A phenylalanine on one of its helices marks the site that a nanobody covers on this nucleotidyltransferase, with a strand leucine and a group of aspartates in the same footprint. Structures here are modeled, and every binding verdict is a prediction drawn from them, not a measurement. Numbering runs sequentially along each chain, without an antibody scheme.

Target: MKLSKEDIQKIKTVLELSPVDKAYIFGSYARGDADMDSDIDILLELDYSQHIGLAFVKIKNDLEDILKKPVDLLTEKSISKHISSFIKSDKKLIYER

Starting nanobody: DVQLVESGGGLVQPGGSLRLSCAYSGSTFGIRFVDWYRQAPGKERELVAGILRRLRRQADSTNYADSVKGRFTISRDSAKNTVYLQMNSLKPEDTAVYYCNATREINGYVYEYWGQGTQVTVSS

Co-folded model of the target and the binder:
Amino acid sequence: MKLSKEDIQKIKTVLELSPVDKAYIFGSYARGDADMDSDIDILLELDYSQHIGLAFVKIKNDLEDILKKPVDLLTEKSISKHISSFIKSDKKLIYER
Amino acid sequence: DVQLVESGGGLVQPGGSLRLSCAYSGSTFGIRFVDWYRQAPGKERELVAGILRRLRRQADSTNYADSVKGRFTISRDSAKNTVYLQMNSLKPEDTAVYYCNATREINGYVYEYWGQGTQVTVSS
């Protein structure tokens, strides 16, 4: 199972209103082997030049509402120090401001 | 804030086994990555193994340096706030101080924590 073009457009619609520079999917949805119990794994590059505040939490909630599935959000900042990180090999760009 | 305490190091013969523990306490909400690093004398600190806590019913994601694949296993016990590194088939080149590292992510902001390290010595 993978994300439809409609799902990707829903994600873009949420992210356009948010302090996000880029977004990627990773994990089972990026590989195309997701099942009904899989979370949608999303990696964000946040625009820290803006005030983030609770925007990260709002993005998660808005994505879960529009996609009707659990979403696992991480930031590029959280993974950047893990040079051999498995996330870097799987990720696929889905949004760029 | 977050404190990390490593334990389980010691002296072992080649081919032996040790299990390292990294217990974390304090403000542990939002800890997503726990990694083991090691530093041998005169060398740079290097990543050994890492574990990403997955949400809900998904299994945790793990990663290993090529030099330890098949010999080391990282695991997490959520009930004890502890991450383990099972080290089997130990070699003299595994001799190092092993450090636990945790990455906490709260509201898109990232915080990093290090333990003080535990010595592992592999010699005949």

Each step builds on the reference, the best design so far. Replacements are always in the binder.

Step 1. Phe33→Trp + Thr103→His + Glu112→Tyr: predicted binding is far worse than the reference. The variant cannot be placed reliably. In the reference, CDR1's Phe33 rests against target Ser78, Ile79 and His82, while CDR3's Thr103 and Glu112 hold target Lys81. Larger side chains may crowd this stretch.

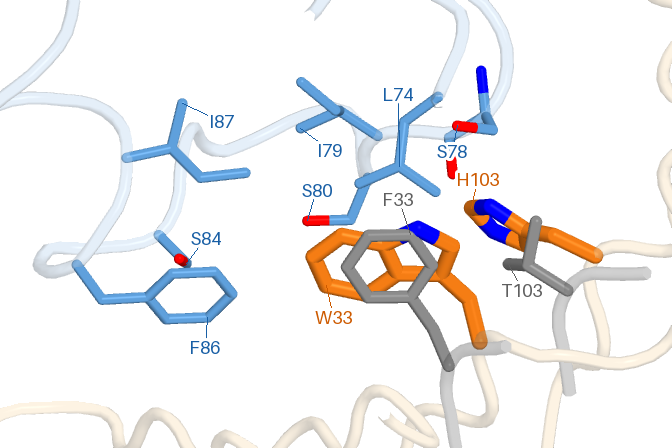
Phe33→Trp + Thr103→His near target Ser78, Ile79 and Phe86, with old side chains gray, new ones orange and target residues blue. The close-ups each come from a single predicted structure, whose polar contacts are dashed; the text goes by what most predictions agree on, which may be fewer bonds.

Step 2. Should Phe33→Tyr + Leu52→Met + Arg54→Thr + Tyr109→Trp be made, recognition is predicted to deteriorate sharply. No dependable pose emerges. Threonine cannot reproduce the salt bridge from CDR2's Arg54 to target Asp41, though the three altered hydrophobic contacts could also matter.

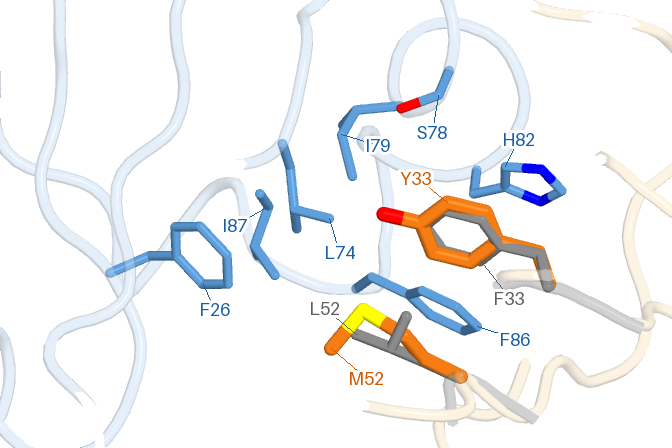
Phe33→Tyr + Leu52→Met near target Leu74, Ile79 and Phe86.

Step 3. The Arg56→Trp + Tyr109→Asp + Glu112→Tyr variant is modeled to bind less strongly than the reference. In CDR2, Trp56 still touches target Asp39 but loses arginine's salt bridge and its contact with target Pro70. In CDR3, Asp109 gives up the ring that lay against target Tyr48 and Ile52. Tyr112 trades a salt bridge with target Lys81 for a hydrogen bond to the target's Lys77 backbone, apparently too little compensation.

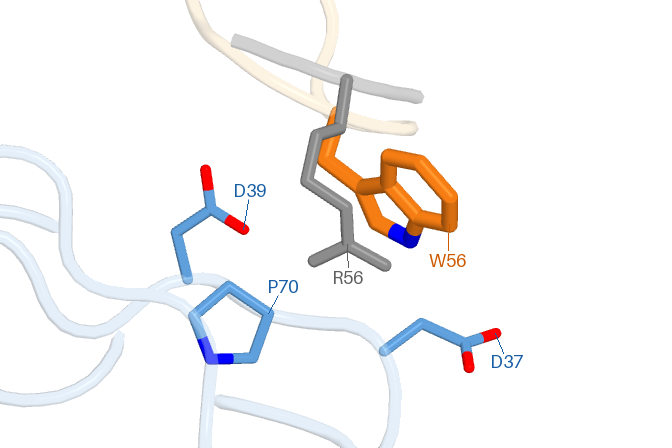
Arg56→Trp beside target Asp37, Asp39 and Pro70.

Step 4. With Arg56→His + Thr103→Asp + Gly108→Arg, binding drops steeply, per model. The pose is uncertain. Shorter, mostly neutral histidine is a poor substitute beside target Asp39, and arginine may not fit where Gly108's backbone bonds to target Tyr48.

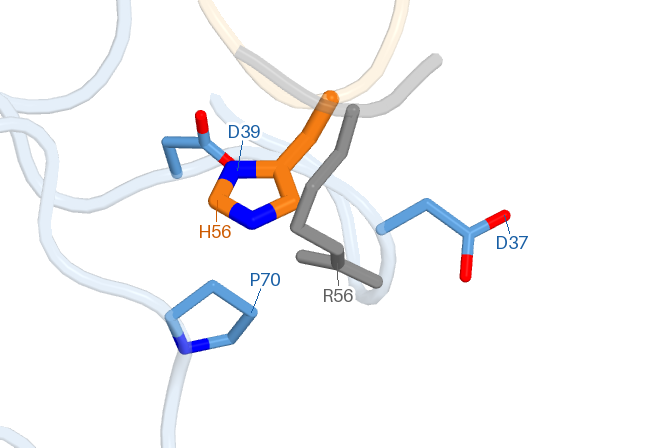
Arg56→His beside target Asp37, Asp39 and Pro70.

Step 5. There is reason to expect that Val34→Met + Leu52→Phe + Glu105→Gln + Asn107→Tyr makes binding stronger. Phe52 keeps leucine's contacts with target Leu74 and Phe86 and extends to target Phe26 and Ile87, plausibly filling a hydrophobic patch. Gln105 retains glutamate's bonds to target Thr75 and adds others to target Ser78 and the Leu73 backbone. Unlike a carboxylate, its amide can donate as well as accept.

Tyr107 lies against target Gly53 and Val57, which asparagine only grazed. Position 34 makes no lasting contact either way, and binder Arg57 loses its salt bridge to target Asp37. Credit cannot be divided, and all four replacements enter the reference.

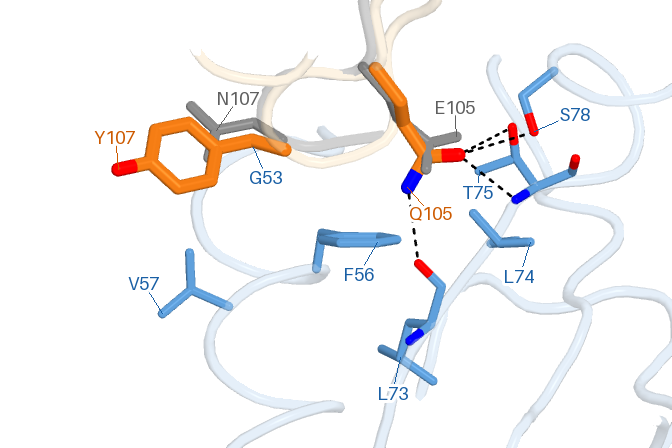
Glu105→Gln + Asn107→Tyr near target Gly53, Val57, Leu73, Thr75 and Ser78.

Step 6. Taken as a set, Thr28→Ile + Leu55→Pro + Gln58→Pro + Gln105→Asn appears to disfavor binding strongly in the model. No trustworthy placement results. The prolines may distort CDR2, where Leu55 meets target Asp72 and Gln58 bonds to target Asp39. Asn105 may be too short to reach the target backbone.

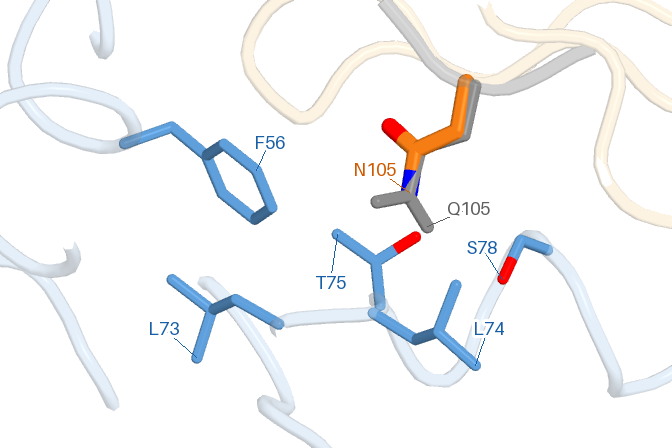
Gln105→Asn near target Leu73, Thr75 and Ser78.

Step 7. Phe33→Leu + Phe52→Ile + Leu55→Ile: predicted binding is worse. Leu33 keeps only target His82 and Ile52 only target Phe86, while Ile55 still meets target Asp72. Despite small gains elsewhere, the smaller side chains seem to underfill the surface the rings covered.

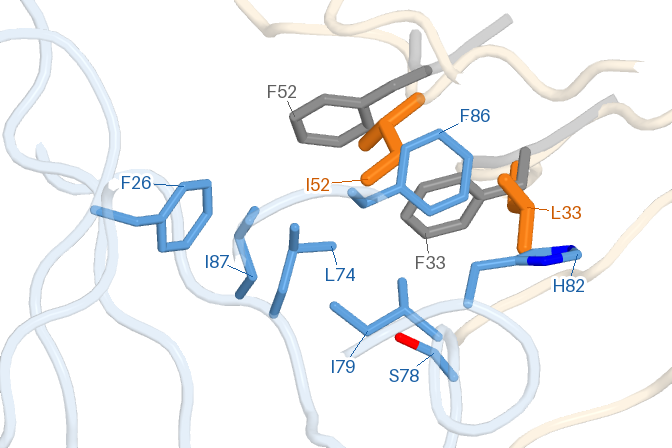
Phe33→Leu + Phe52→Ile near target Phe26, Leu74, His82 and Phe86.

Step 8. Should Arg32→Gly + Arg56→Phe + Gly108→Ile + Tyr109→Asp be made, recognition is expected to deteriorate greatly. The model settles on no pose. The arginines that paired with target Asp72 and Asp39 are gone, as is the ring against target Tyr48 and Ile52, so several causes are plausible.

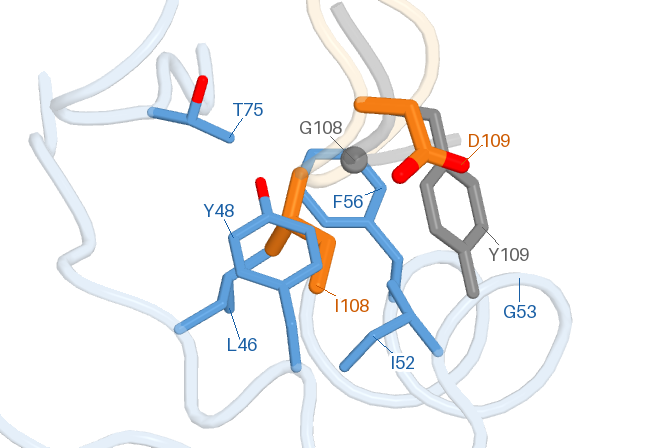
Gly108→Ile + Tyr109→Asp near target Tyr48 and Ile52, with the variant laid onto the earlier design's pose.

Step 9. The Phe29→Ser + Arg53→Ile + Glu112→Asp variant is modeled to bind more strongly than the reference. Binder positions 29 and 53 have no stable target contact before or after, and the shorter Asp112 loses the salt bridge to target Lys81. The contacts do not explain the gain, but that bridge appears dispensable. All three replacements are carried forward.

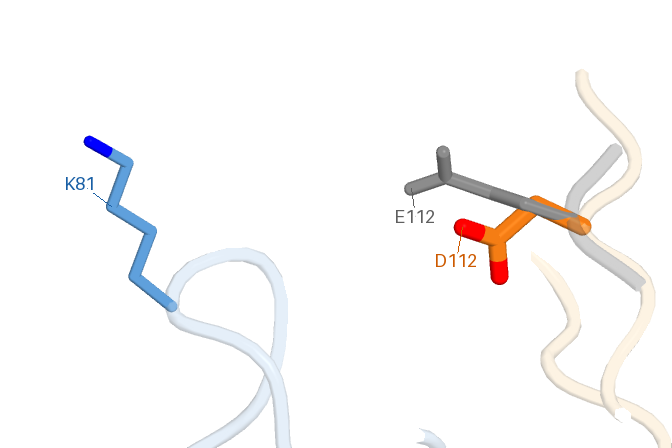
Glu112→Asp beside target Lys81.

Step 10. With Arg32→Leu + Arg54→His + Gln58→Tyr, binding drops heavily, per model. The salt bridges to target Asp72 and Asp41 disappear, along with the hydrogen bond from position 58 to target Asp39. All three new side chains merely brush the target, suggesting that this acidic surface needs long, positively charged partners.

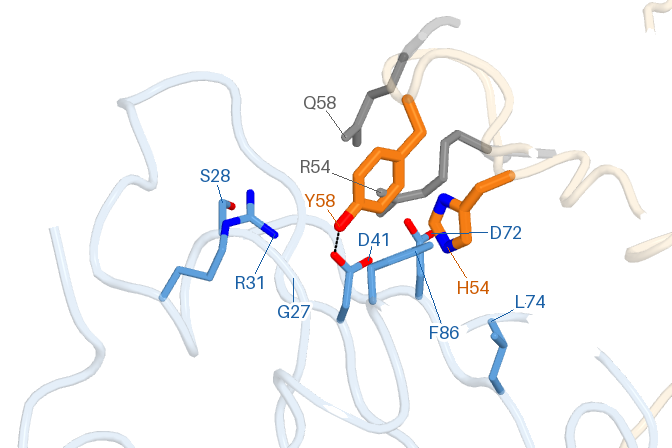
Gln58→Tyr + Arg54→His near target Arg31, Asp41 and Asp72.

Step 11. There is reason to expect that Asp35→Ser + Phe52→Thr + Arg54→Glu + Tyr107→Trp makes binding much weaker. The pose is unresolved. Glu54 would bring negative charge toward target Asp41, and Thr52 is probably too small to span target Phe26, Leu74 and Phe86.

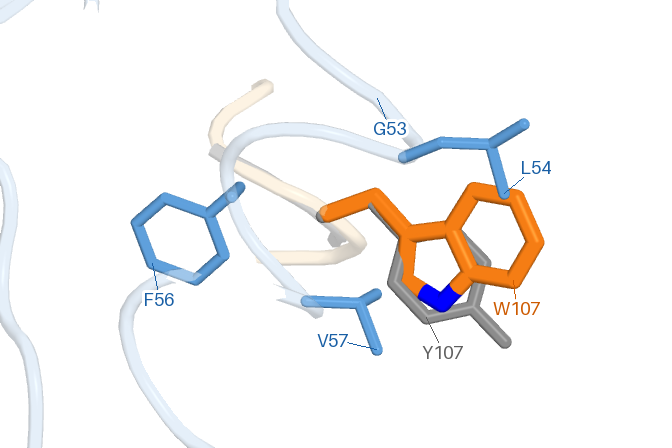
Tyr107→Trp near target Gly53, Phe56 and Val57.

Step 12. Taken together, Arg54→Thr + Leu55→Ile + Tyr109→Trp appears to disfavor binding markedly in the model. Ile55 still meets target Asp72. Trp109 still covers target Tyr48 and Ile52, though without tyrosine's hydrogen bond to the latter's backbone. Thr54 loses target Asp41 altogether, and binder Gln58 releases target Asp39. The missing salt bridge is a likely contributor.

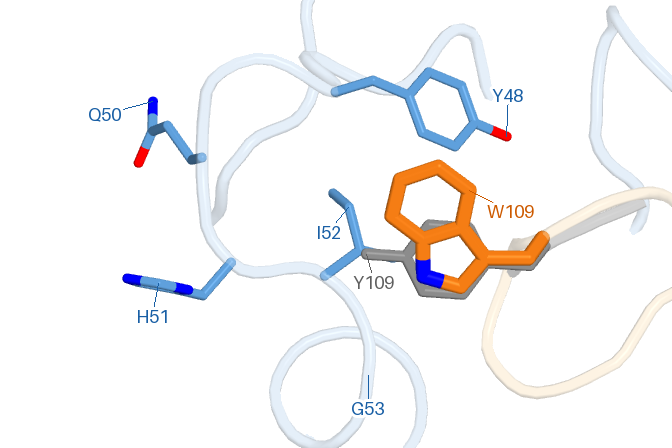
Tyr109→Trp near target Tyr48, His51 and Ile52.

Step 13. Arg32→Lys + Phe52→Ile + Arg54→Glu + Tyr107→Phe: predicted binding is far worse. Lys32 touches target Leu74 but, despite its charge, misses the bridge to target Asp72. Glu54 gives up target Asp41 and sits near Asp72, where repulsion is likely. Ile52 again keeps only target Phe86. Phe107 preserves tyrosine's contacts, so it is the least suspect.

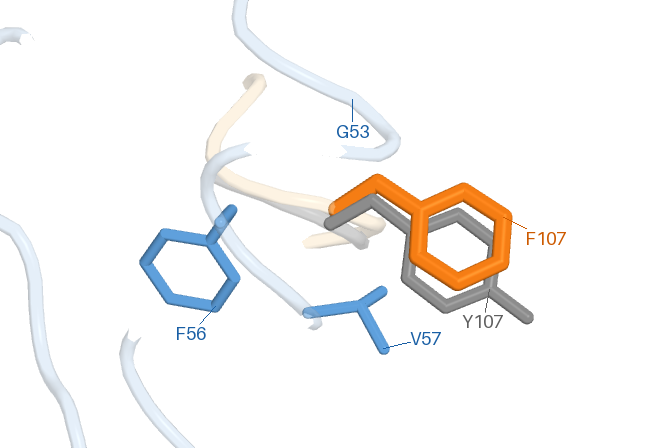
Tyr107→Phe near target Gly53, Phe56 and Val57.

Step 14. Should Phe33→Tyr + Arg56→Lys + Tyr109→Leu be made, recognition is predicted to deteriorate severely. No reliable complex is found. Tyr33 would add a hydroxyl near target Ile79 and Ile83, Lys56 may not match arginine's geometry at target Asp39, and Leu109 cannot offer tyrosine's hydrogen bond.

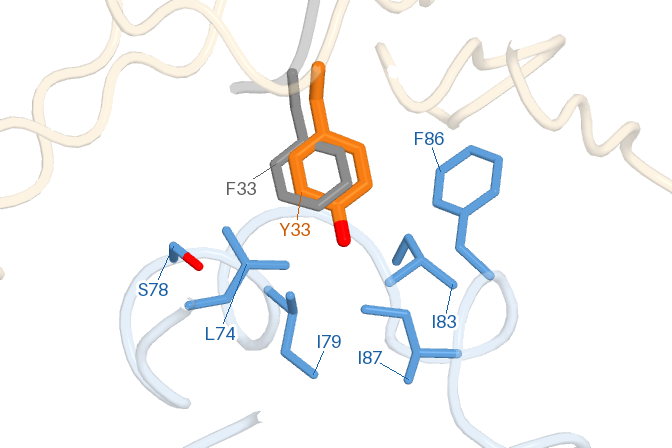
Phe33→Tyr near target Ser78, Ile79 and Ile83.

Step 15. The Arg32→Glu + Thr103→Ile + Tyr109→Phe + Val110→Ile variant is modeled to bind far less strongly than the reference. Its position is uncertain. Charge reversal opposite target Asp72 is the obvious suspect, but Tyr109's hydroxyl also goes, and positions 103 and 110 grow beside target Ser78.

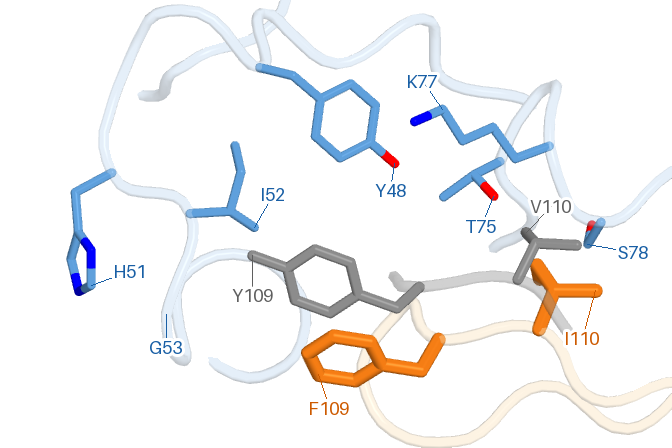
Val110→Ile + Tyr109→Phe near target Tyr48, Ile52, Lys77 and Ser78.

Step 16. With Phe52→Asn + Gln58→Tyr + Tyr107→Met, binding falls sharply, per model. No convincing pose remains. Small, polar Asn52 seems ill suited to the hydrophobic patch around target Phe86. The amide that bonded to target Asp39 and the ring over target Gly53 are also removed.

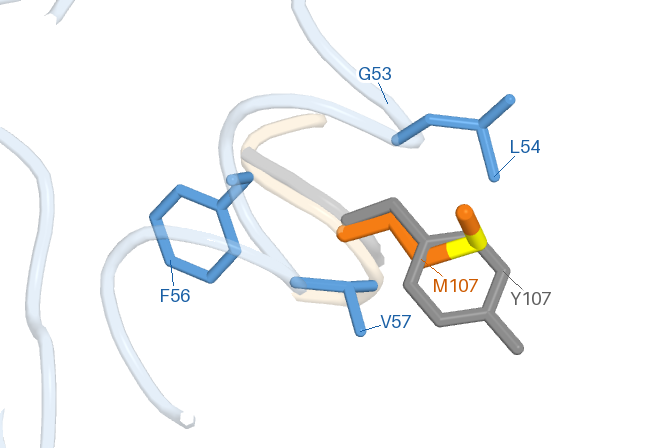
Tyr107→Met near target Gly53, Phe56 and Val57.

Step 17. There is reason to expect that Arg32→Tyr + Tyr107→Phe + Val110→Phe makes binding much weaker. The variant has no dependable placement. Tyr32 cannot form a salt bridge with target Asp72, and Phe110 may be too bulky where valine met target Lys77 and Ser78.

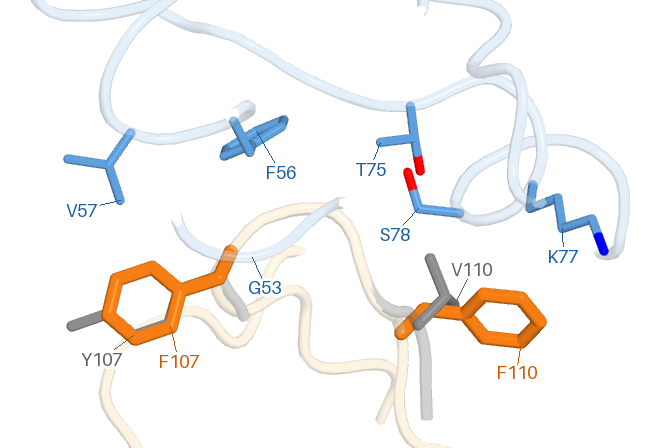
Tyr107→Phe + Val110→Phe near target Gly53, Val57, Lys77 and Ser78.

The best design is the reference from step 9, carrying Phe29→Ser + Val34→Met + Leu52→Phe + Arg53→Ile + Glu105→Gln + Asn107→Tyr + Glu112→Asp. It is predicted to bind far better than the start, with moderate confidence in the modeled interface.

Final nanobody: DVQLVESGGGLVQPGGSLRLSCAYSGSTSGIRFMDWYRQAPGKERELVAGIFIRLRRQADSTNYADSVKGRFTISRDSAKNTVYLQMNSLKPEDTAVYYCNATRQIYGYVYDYWGQGTQVTVSS

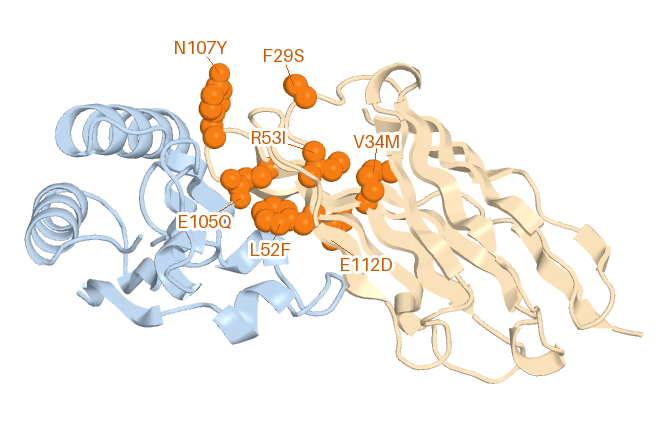
The whole final complex, target pale blue and binder pale orange, with side chains that differ from the start as orange spheres.

No replacement is tested alone, so the preferences are inferences from combinations. The predictions favor arginine at binder positions 32, 54 and 56, facing target Asp72, Asp41 and Asp39 respectively, with Gln58 also bonding to Asp39. They favor phenylalanine at 52, against target Phe26, Leu74 and Phe86, and at 33, against target Ile79 and Ile83. In CDR3 they favor Gln105 bonding around target Thr75, a ring at 107 over target Gly53 and Val57, and Tyr109 against target Tyr48 and Ile52.

The predictions argue against neutral or acidic residues opposite the aspartates, and even the lysine variants fare badly. Also disfavored are smaller or polar side chains at 33 and 52, prolines at 55 and 58, and added bulk at 103, 108 and 110.